Substitutions in an antibody Fv against a RelE/ParE family toxin

The target is a type II toxin-antitoxin system RelE/ParE family toxin from the Terrabacteria group: MAKVHYSHIALKDLQDLSGYILDNWGEHVAQRVLKKITTDIRKLEQYPTLGADLGKIIDVPTDYRYIFSEKNYVFYRIRADSIHIIRVLNEQQDYMQQLFG

Starting Fv, numbered sequentially along its heavy (H:) and light (L:) chains: VH: QVQLQQSGPRLVRPSQTLSLTCAISGDSNPFGGYSWSWIRQSPSRGLEWLGRTFYYLKWRNDYAVSVKSRITVNPDTSRNQFTLQLNSVTPEDTALYYCARADEFDFNFEIWGQGTLVTVSS VL: QSALTQPASVSGSPGQSITISCTGTSSDIGELNLVSWYQQHPDKAPKVLLYEVNQRASGVSSRFSGSKSGNTASLTISGLQAEDQADYHCSSLTSGLTWVFGGGTKLTVL

Structure prediction before any mutation:
């Protein structure tokens, strides 16, 4: 089975998201949203290709894929027996800028 | 073989700034794919993660809530090192300070410096 | 005060198996399975033994194993040896996405 590994920046994305939800909707909502996102990410361990292939959608060469959970895109890539979580970005963010600068 | 070598003062007076340096050797590209942390250890608090720096499109920082208002961690790529600055120290900041490296996708501290015991007193 | 609770000390005889617990709340041990264990001998820096609950770091003996059940992570050392006498620390990413360490456990080999 593939194993999920979070990048440092992906964890920072989750921390920022948690803080934003906490400030606006409280701890219960923040915990529920994070649990749903991490549960959906864990599905990639069994189904690595579940997410859409970003390389087929944009003009920049990339091996990134994505899934969508709780109004956030989860960008990841597949390595051998690993799933590397690259970013967790809200649907309203400019993901091209956040992923590629 | 990658090694972390610490340097800095062992005695700092209250209200001053604690500054430590961690030099990285044994890696020709030491900053790519890793994060660089400071962790301290005291009898009363055990191990305590203070903060880190890492590169993703630009240099970024994360700091523990307990020290966020006083801490700065900076890379110095030209000297293959990174630094800790902790402002406005009190005797409660007396501890054995470590620098440590973690892989970008792992959250364990695989490589640690030798430790620097810093005493904060008048 | 550490967010993760470890017993202050544990002891065992050579050849025995021992288990060190690391307990938090459901938010402390978290959904991310990012529990690590560190061994620290006197006057030395900590050394990672396990990460991601049960993954052994490079060069670590298979005598060290890890597990998590509910809010408790566990480090098990089988075939206890004199050189296992050390302090053992757990760490975890909390649900608030901060890193915390346990208070540490002193293992004595009798």
């Amino acid at each position: 089975m593939a194993k999920v590994h979070y990048s440092h920046i992906a964890l920072k994305d989750l921390q920022d998201l948690s803080g934003y939800i906490l400030d606006n909707w409280g701890e219960h909502v923040a915990q529920r949203v994070l649990k749903k996102i991490t549960t959906d990410i864990r599905k990639l361990e069994q189904y690595p290709t579940l997410g859409a292939d970003l390389g087929k959608i944009i003009d920049v060469p990339t091996d990134y894929r994505y899934i969508f959970s709780e109004k956030n895109y989860v960008f990841y890539r597949i390595r051998a027996d690993s799933i590397h979580i690259i970013r967790v970005l809200n649907e309203q963010q400019d993901y091209m800028q956040q992923l590629f600068g | 073989q990658v090694q972390l070598q610490q340097s800095g003062p062992r005695l700092v007076r209250p209200s001053q700034t604690l500054s430590l340096t961690c030099a990285i050797s044994g890696d020709s590209n030491p900053f790519g794919g890793y994060s660089w942390s400071w962790i301290r250890q005291s009898p009363s608090r055990g191990l305590e993660w203070l903060g880190r720096t890492f590169y993703y499109l630009k240099w970024r920082n994360d700091y523990a809530v307990s020290v966020k208002s006083r801490i700065t961690v900076n890379p110095d790529t030209s000297r293959n090192q990174f630094t800790l600055q902790l402002n406005s120290v009190t005797p409660e900041d007396t501890a054995l300070y470590y620098c440590a490296r973690a892989d970008e996708f792992d959250f364990n501290f695989e490589i640690w410096g030798q430790g620097t015991l810093v005493t904060v007193s008048s | 005060q550490s967010a993760l609770t470890q017993p202050a000390s544990v002891s065992g005889s050579p050849g025995q198996s021992i288990t060190i617990s690391c307990t938090g709340t459901s938010s402390d041990i978290g959904e991310l399975n990012l529990v690590s264990w560190y061994q620290q001998h006197p006057d030395k820096a900590p050394k990672v033994l396990l990460y991601e609950v049960n993954q052994r770091a490079s060069g670590v003996s298979s005598r060290f194993s890890g597990s998590k059940s509910g809010n408790t992570a566990s480090l098990t050392i089988s075939g206890l040896q004199a050189e296992d006498q050390a302090d053992y620390h757990c760490s975890s990413l909390t649900s608030g996405l901060t890193w915390v360490f346990g208070g540490g456990t002193k293992l004595t080999v009798l």

All structures and binding effects here are computed predictions, not experimental measurements.

1. Is the H:E104S/H:D106N variant a better binder than the starting design? Result: No, it is predicted to be far poorer. In CDR-H3, H:Glu104 rests against target His8 and shares a backbone hydrogen bond with it, while H:Asp106 only grazes target His5 and His8. The substitutions remove both negative charges and shorten the side chain beside His8. The variant cannot be placed reliably on the target, and neither substitution can be blamed alone.

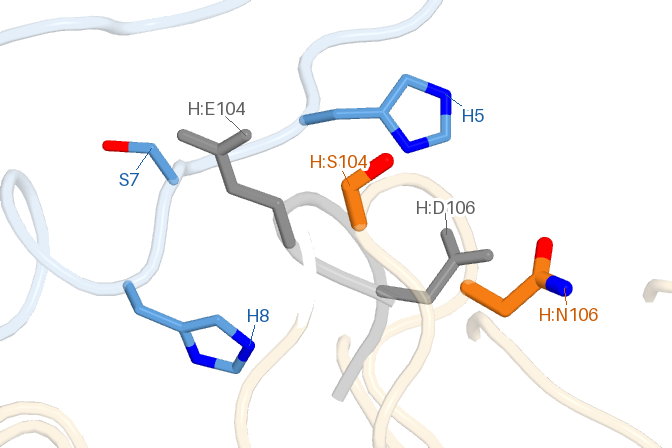
H:E104S/H:D106N overlaid on the earlier pose near target His5, Ser7 and His8, with old side chains gray, new ones orange and target residues blue. The close-ups each come from a single predicted structure, whose polar contacts are dashed; the text counts only contacts that most of the models share.

2. How should H:Y56D/L:L32Y rank against the running best? Result: Far below it in predicted binding. H:Tyr56 in CDR-H2 lies against target Ile9 and Arg87 and hydrogen-bonds to the Leu99 backbone. L:Leu32 in CDR-L1 meets target Tyr6 and Thr38. Aspartate might seem a good partner for arginine, but it gives up the ring's broad surface. With no dependable pose, that loss cannot be separated from the added bulk at L:32.

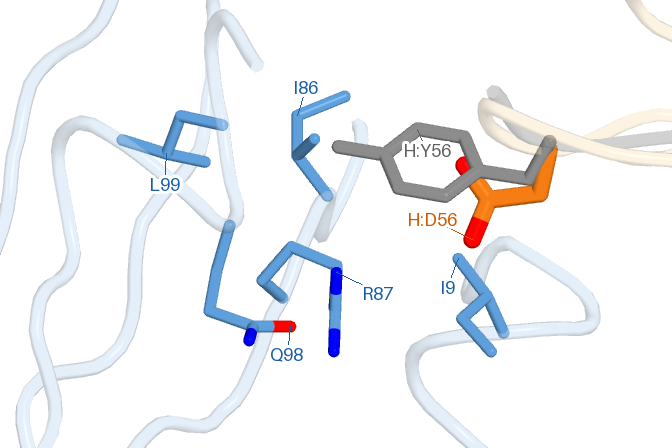
H:Y56D beside target Ile9, Ile86, Arg87, Gln98 and Leu99.

3. What is the verdict on H:L57W/L:S95Q? Result: Unfavourable; predicted binding drops sharply. H:Leu57 in CDR-H2 makes a hydrophobic contact with target Phe100, whereas tryptophan lies against Gly101. Position L:95 in CDR-L3 stays marginal. Elsewhere, H:Arg52 loses its hydrogen bond to target His8, H:Tyr56 its bond to target Leu99, and H:Phe105 its contact with target His5, suggesting that the pair disturbs the wider fit.

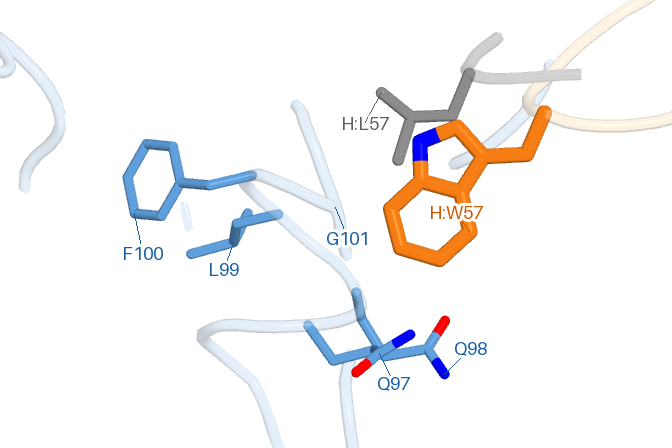
H:L57W beside target residues Gln97 to Gly101.

4. Is H:L57V worth synthesizing for tighter binding? Result: No, it is predicted to bind worse. Valine loses leucine's contact with target Phe100 and only brushes Gln98, Leu99 and Gly101. The L:Leu32 backbone gains a hydrogen bond to target Arg42, but H:Arg52 loses its bond to target His8. Hydrophobicity alone seems insufficient here, and leucine's length and shape probably matter.

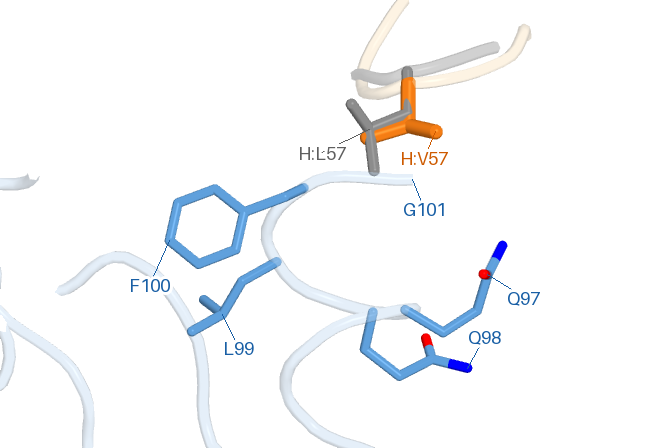
H:L57V beside target residues Gln97 to Gly101.

5. Is H:F105P/L:L32F better, worse or the same as the running best? Result: Much worse, by prediction. H:Phe105 in CDR-H3 nestles among target His5, Tyr6, Ser7, His84 and Ile86. Proline removes that aromatic surface and constrains the loop backbone, a plausible reason why no credible binding arrangement emerges. The larger side chain at L:32 may also contribute.

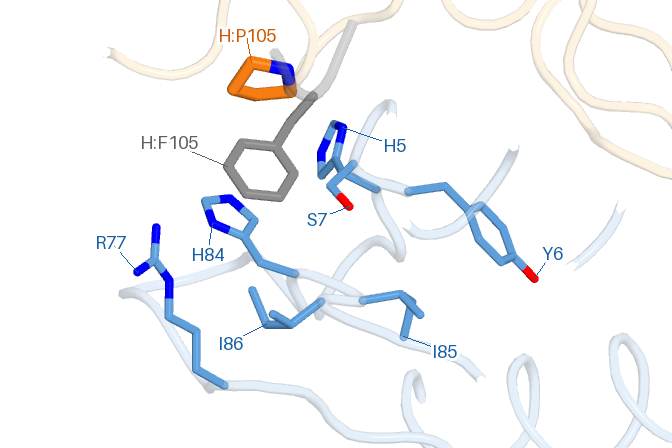
H:F105P overlaid on the earlier pose near target His5, Tyr6, Ser7, His84 and Ile86.

6. Does H:F54S make a better binder than the running best? Result: No, it is expected to be a much poorer one. The ring of H:Phe54 in CDR-H2 covers target His8 and Ile9, and with serine the Fv has no well-defined placement. Since this substitution stands alone, it suggests that a small polar side chain cannot replace the ring's nonpolar surface.

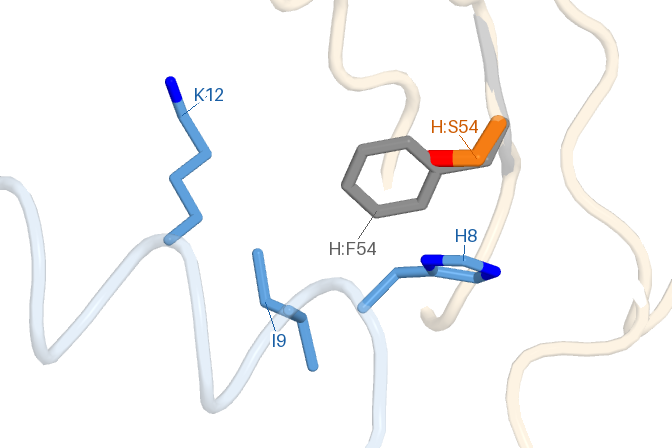
H:F54S overlaid on the earlier pose near target His8, Ile9 and Lys12.

7. Where does H:E104D/L:L32G rank against the running best? Result: Far below it in computed binding. Aspartate keeps the charge of H:Glu104 but has less reach toward target His8. Glycine removes the L:Leu32 side chain that meets target Tyr6 and Thr38. Either loss could matter, and the modelled complex is too uncertain to show new contacts.

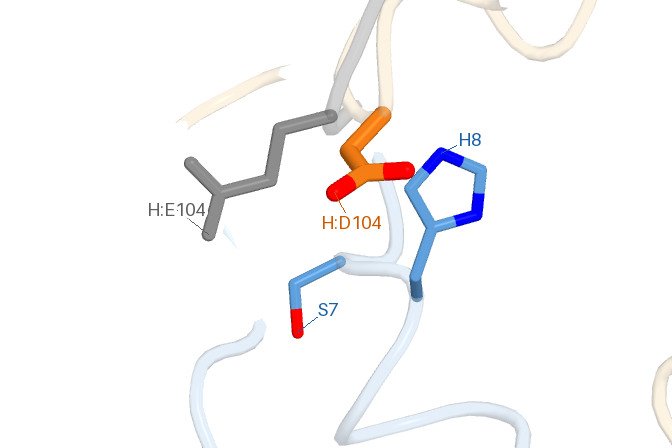
H:E104D overlaid on the earlier pose near target Ser7 and His8.

8. What verdict does H:G33D/H:F107H earn? Result: Favourable; predicted binding rises greatly. H:Gly33 in CDR-H1 has no stable contact, whereas aspartate forms a salt bridge with target Arg77. In CDR-H3, H:Phe107 lies against target Tyr6, His8 and Leu11; histidine stays against His8 and hydrogen-bonds to the Tyr6 backbone. The pose shifts, adding hydrogen bonds from H:Tyr56 to the target Gln98 backbone and from the L:Ser95 backbone to target Gln15. H:Arg60 no longer crowds the like-charged target Arg87, although H:Ser35 and H:Asp103 each lose a contact with target His8. Better polar pairing probably helps, but neither substitution is isolated. Both are carried forward.

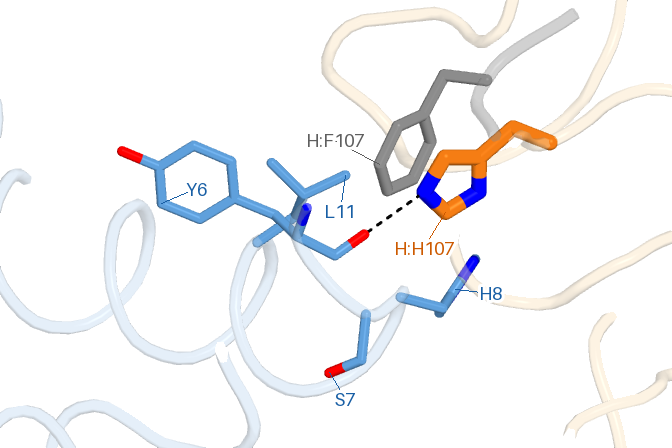
H:F107H beside target Tyr6, Ser7, His8 and Leu11.

9. Is H:Y56F/L:L32Y worth making if the goal is tighter binding? Result: No, it is expected to bind far worse. H:Tyr56 now hydrogen-bonds to target Arg87 and the Gln98 backbone, while L:Leu32 only skims target Gln15. Phenylalanine lacks tyrosine's hydroxyl, and L:32 gains bulk. No trustworthy pose is available to show which change matters.

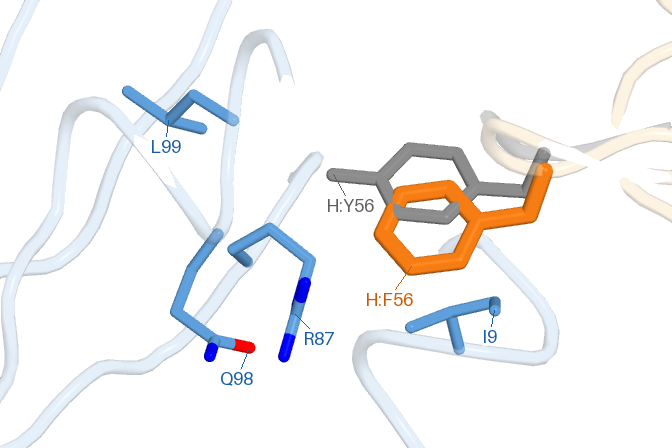
H:Y56F overlaid on the earlier pose near target Ile9, Arg87, Gln98 and Leu99.

10. Is H:Y56F alone better, worse or the same as the running best? Result: Far worse in predicted binding. The ring still rests on target Ile9 and Arg87, but the hydrogen bonds to Arg87 and the Gln98 backbone disappear. This particular design therefore appears to depend on the hydroxyl.

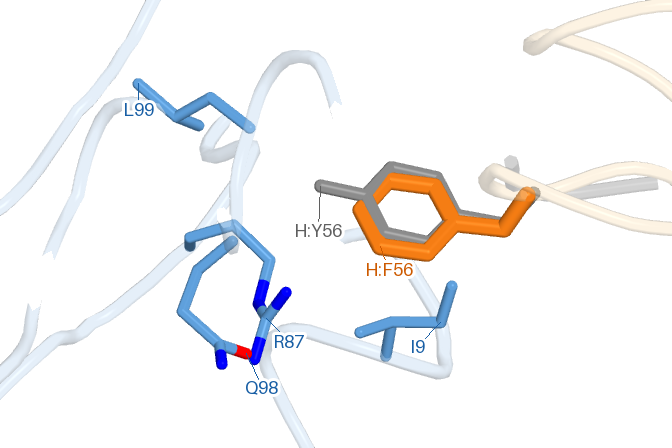
H:Y56F beside target Ile9, Arg87, Gln98 and Leu99.

11. Is H:Y56F/L:L34Y a better binder than the running best? Result: No, it is modelled as far poorer. In CDR-L1, tyrosine settles against target Leu11, which L:Leu34 hardly reaches. However, the pose moves: H:Phe56 lies on target Ile86 and Arg87 without tyrosine's hydrogen bonds, and both it and H:Arg60 lose their packing with target Ile9. The added light-chain contact evidently does not compensate.

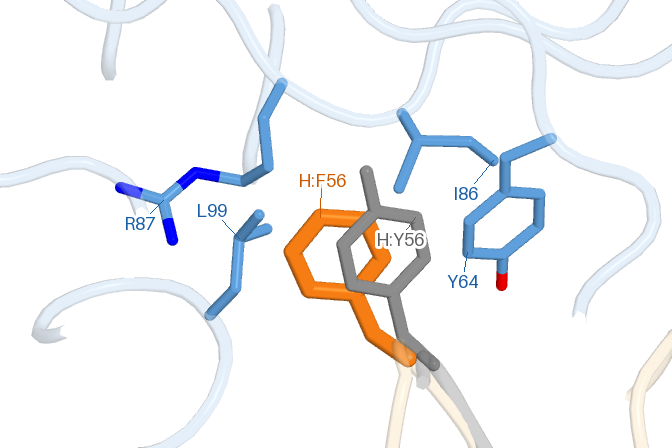
H:Y56F near target Tyr64, Ile86, Arg87 and Leu99, with the old binder overlaid on the new pose.

12. How should H:D106T rank against the running best? Result: Above it in predicted binding. H:Asp106 scarcely meets target His5, whereas threonine fits against it. Its uncharged, branched side chain probably offers the histidine ring a better surface, outweighing the lost contact between H:Arg60 and target Ile9. This substitution is carried forward.

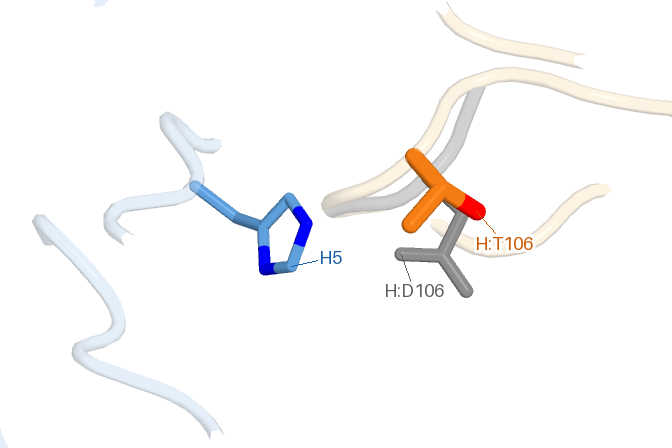
H:D106T beside target His5.

13. What is the verdict on H:Y56F with H:Thr106 in place? Result: Neutral; predicted binding is about level. The hydrogen bonds to target Arg87 and Gln98 vanish again, but the ring now reaches Ile86 while keeping Ile9 and Arg87, and H:Glu104 gains contact with target Ser7. This extra packing may offset the loss, though the contacts do not explain how H:Thr106 permits it. The running best keeps tyrosine.

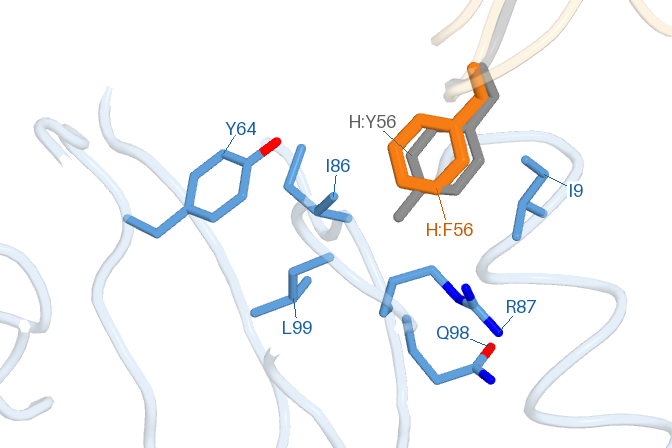
H:Y56F beside target Ile9, Tyr64, Ile86, Arg87, Gln98 and Leu99.

14. Is H:F105I/H:H107W worth synthesizing for tighter binding? Result: No, its predicted binding is much weaker. Isoleucine replaces the flat H:Phe105 ring that spans target His5 to Ser7, His84 and Ile86. Tryptophan replaces the compact H:His107, which by now hydrogen-bonds to target His8 as well as the Tyr6 backbone. Either could spoil the fit of CDR-H3, but the variant has no reliable pose to confirm this.

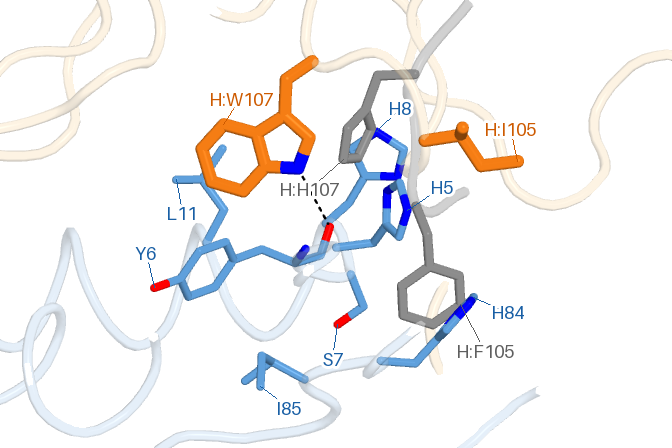
H:F105I/H:H107W beside target His5 to His8, Leu11, His84 and Ile85.

15. Is L:Q55E better, worse or the same as the running best? Result: About the same in predicted binding. L:Gln55 in CDR-L2 lightly touches target Lys3, and glutamate turns this into a salt bridge. The bridge may add little because L:Glu52 already pairs with that lysine. The substitution is not kept.

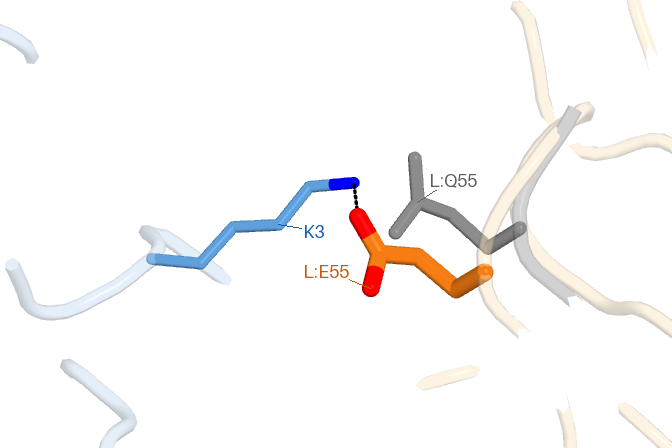
L:Q55E beside target Lys3.

The best design overall carries H:G33D/H:D106T/H:F107H and is predicted to bind far better than the start: VH: QVQLQQSGPRLVRPSQTLSLTCAISGDSNPFGDYSWSWIRQSPSRGLEWLGRTFYYLKWRNDYAVSVKSRITVNPDTSRNQFTLQLNSVTPEDTALYYCARADEFTHNFEIWGQGTLVTVSS VL: QSALTQPASVSGSPGQSITISCTGTSSDIGELNLVSWYQQHPDKAPKVLLYEVNQRASGVSSRFSGSKSGNTASLTISGLQAEDQADYHCSSLTSGLTWVFGGGTKLTVL

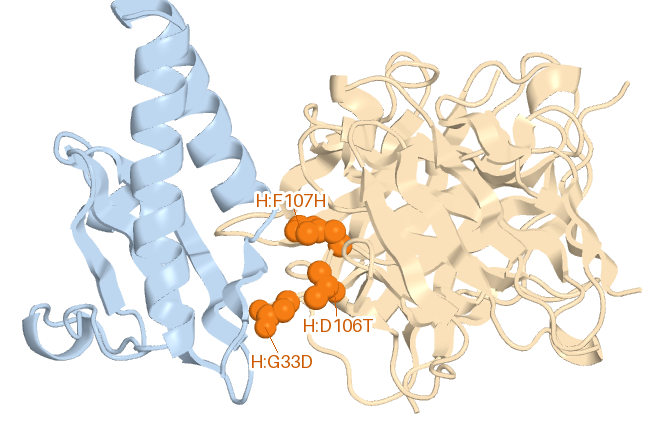
The final complex, with the target pale blue, the binder pale orange and the H:G33D/H:D106T/H:F107H side chains as orange spheres.

The predictions favour a binder that surrounds target His8, using H:Arg52, H:Glu104, H:His107, L:Leu93, L:Leu97 and L:Trp99. Around that centre, they favour aromatic rings at H:54 against target Ile9, at H:56 against Ile9 and Arg87, and at H:105 across His5 to Ser7, His84 and Ile86. Leucine at H:57 suits target Leu99 and Phe100, and threonine at H:106 suits His5. Aspartate at H:33, facing target Arg77, and histidine at H:107, bonding to the Tyr6 backbone, are supported as a pair. Tyrosine is the safer choice at H:56, since phenylalanine matches it only with H:Thr106 present.

The predictions argue against serine at H:54 and valine at H:57. With less certainty, because these came with other substitutions, they also disfavour shortening H:Glu104, replacing H:Phe105, aspartate at H:56, and tryptophan at H:57 or H:107. A further salt bridge to target Lys3 brings no clear predicted gain.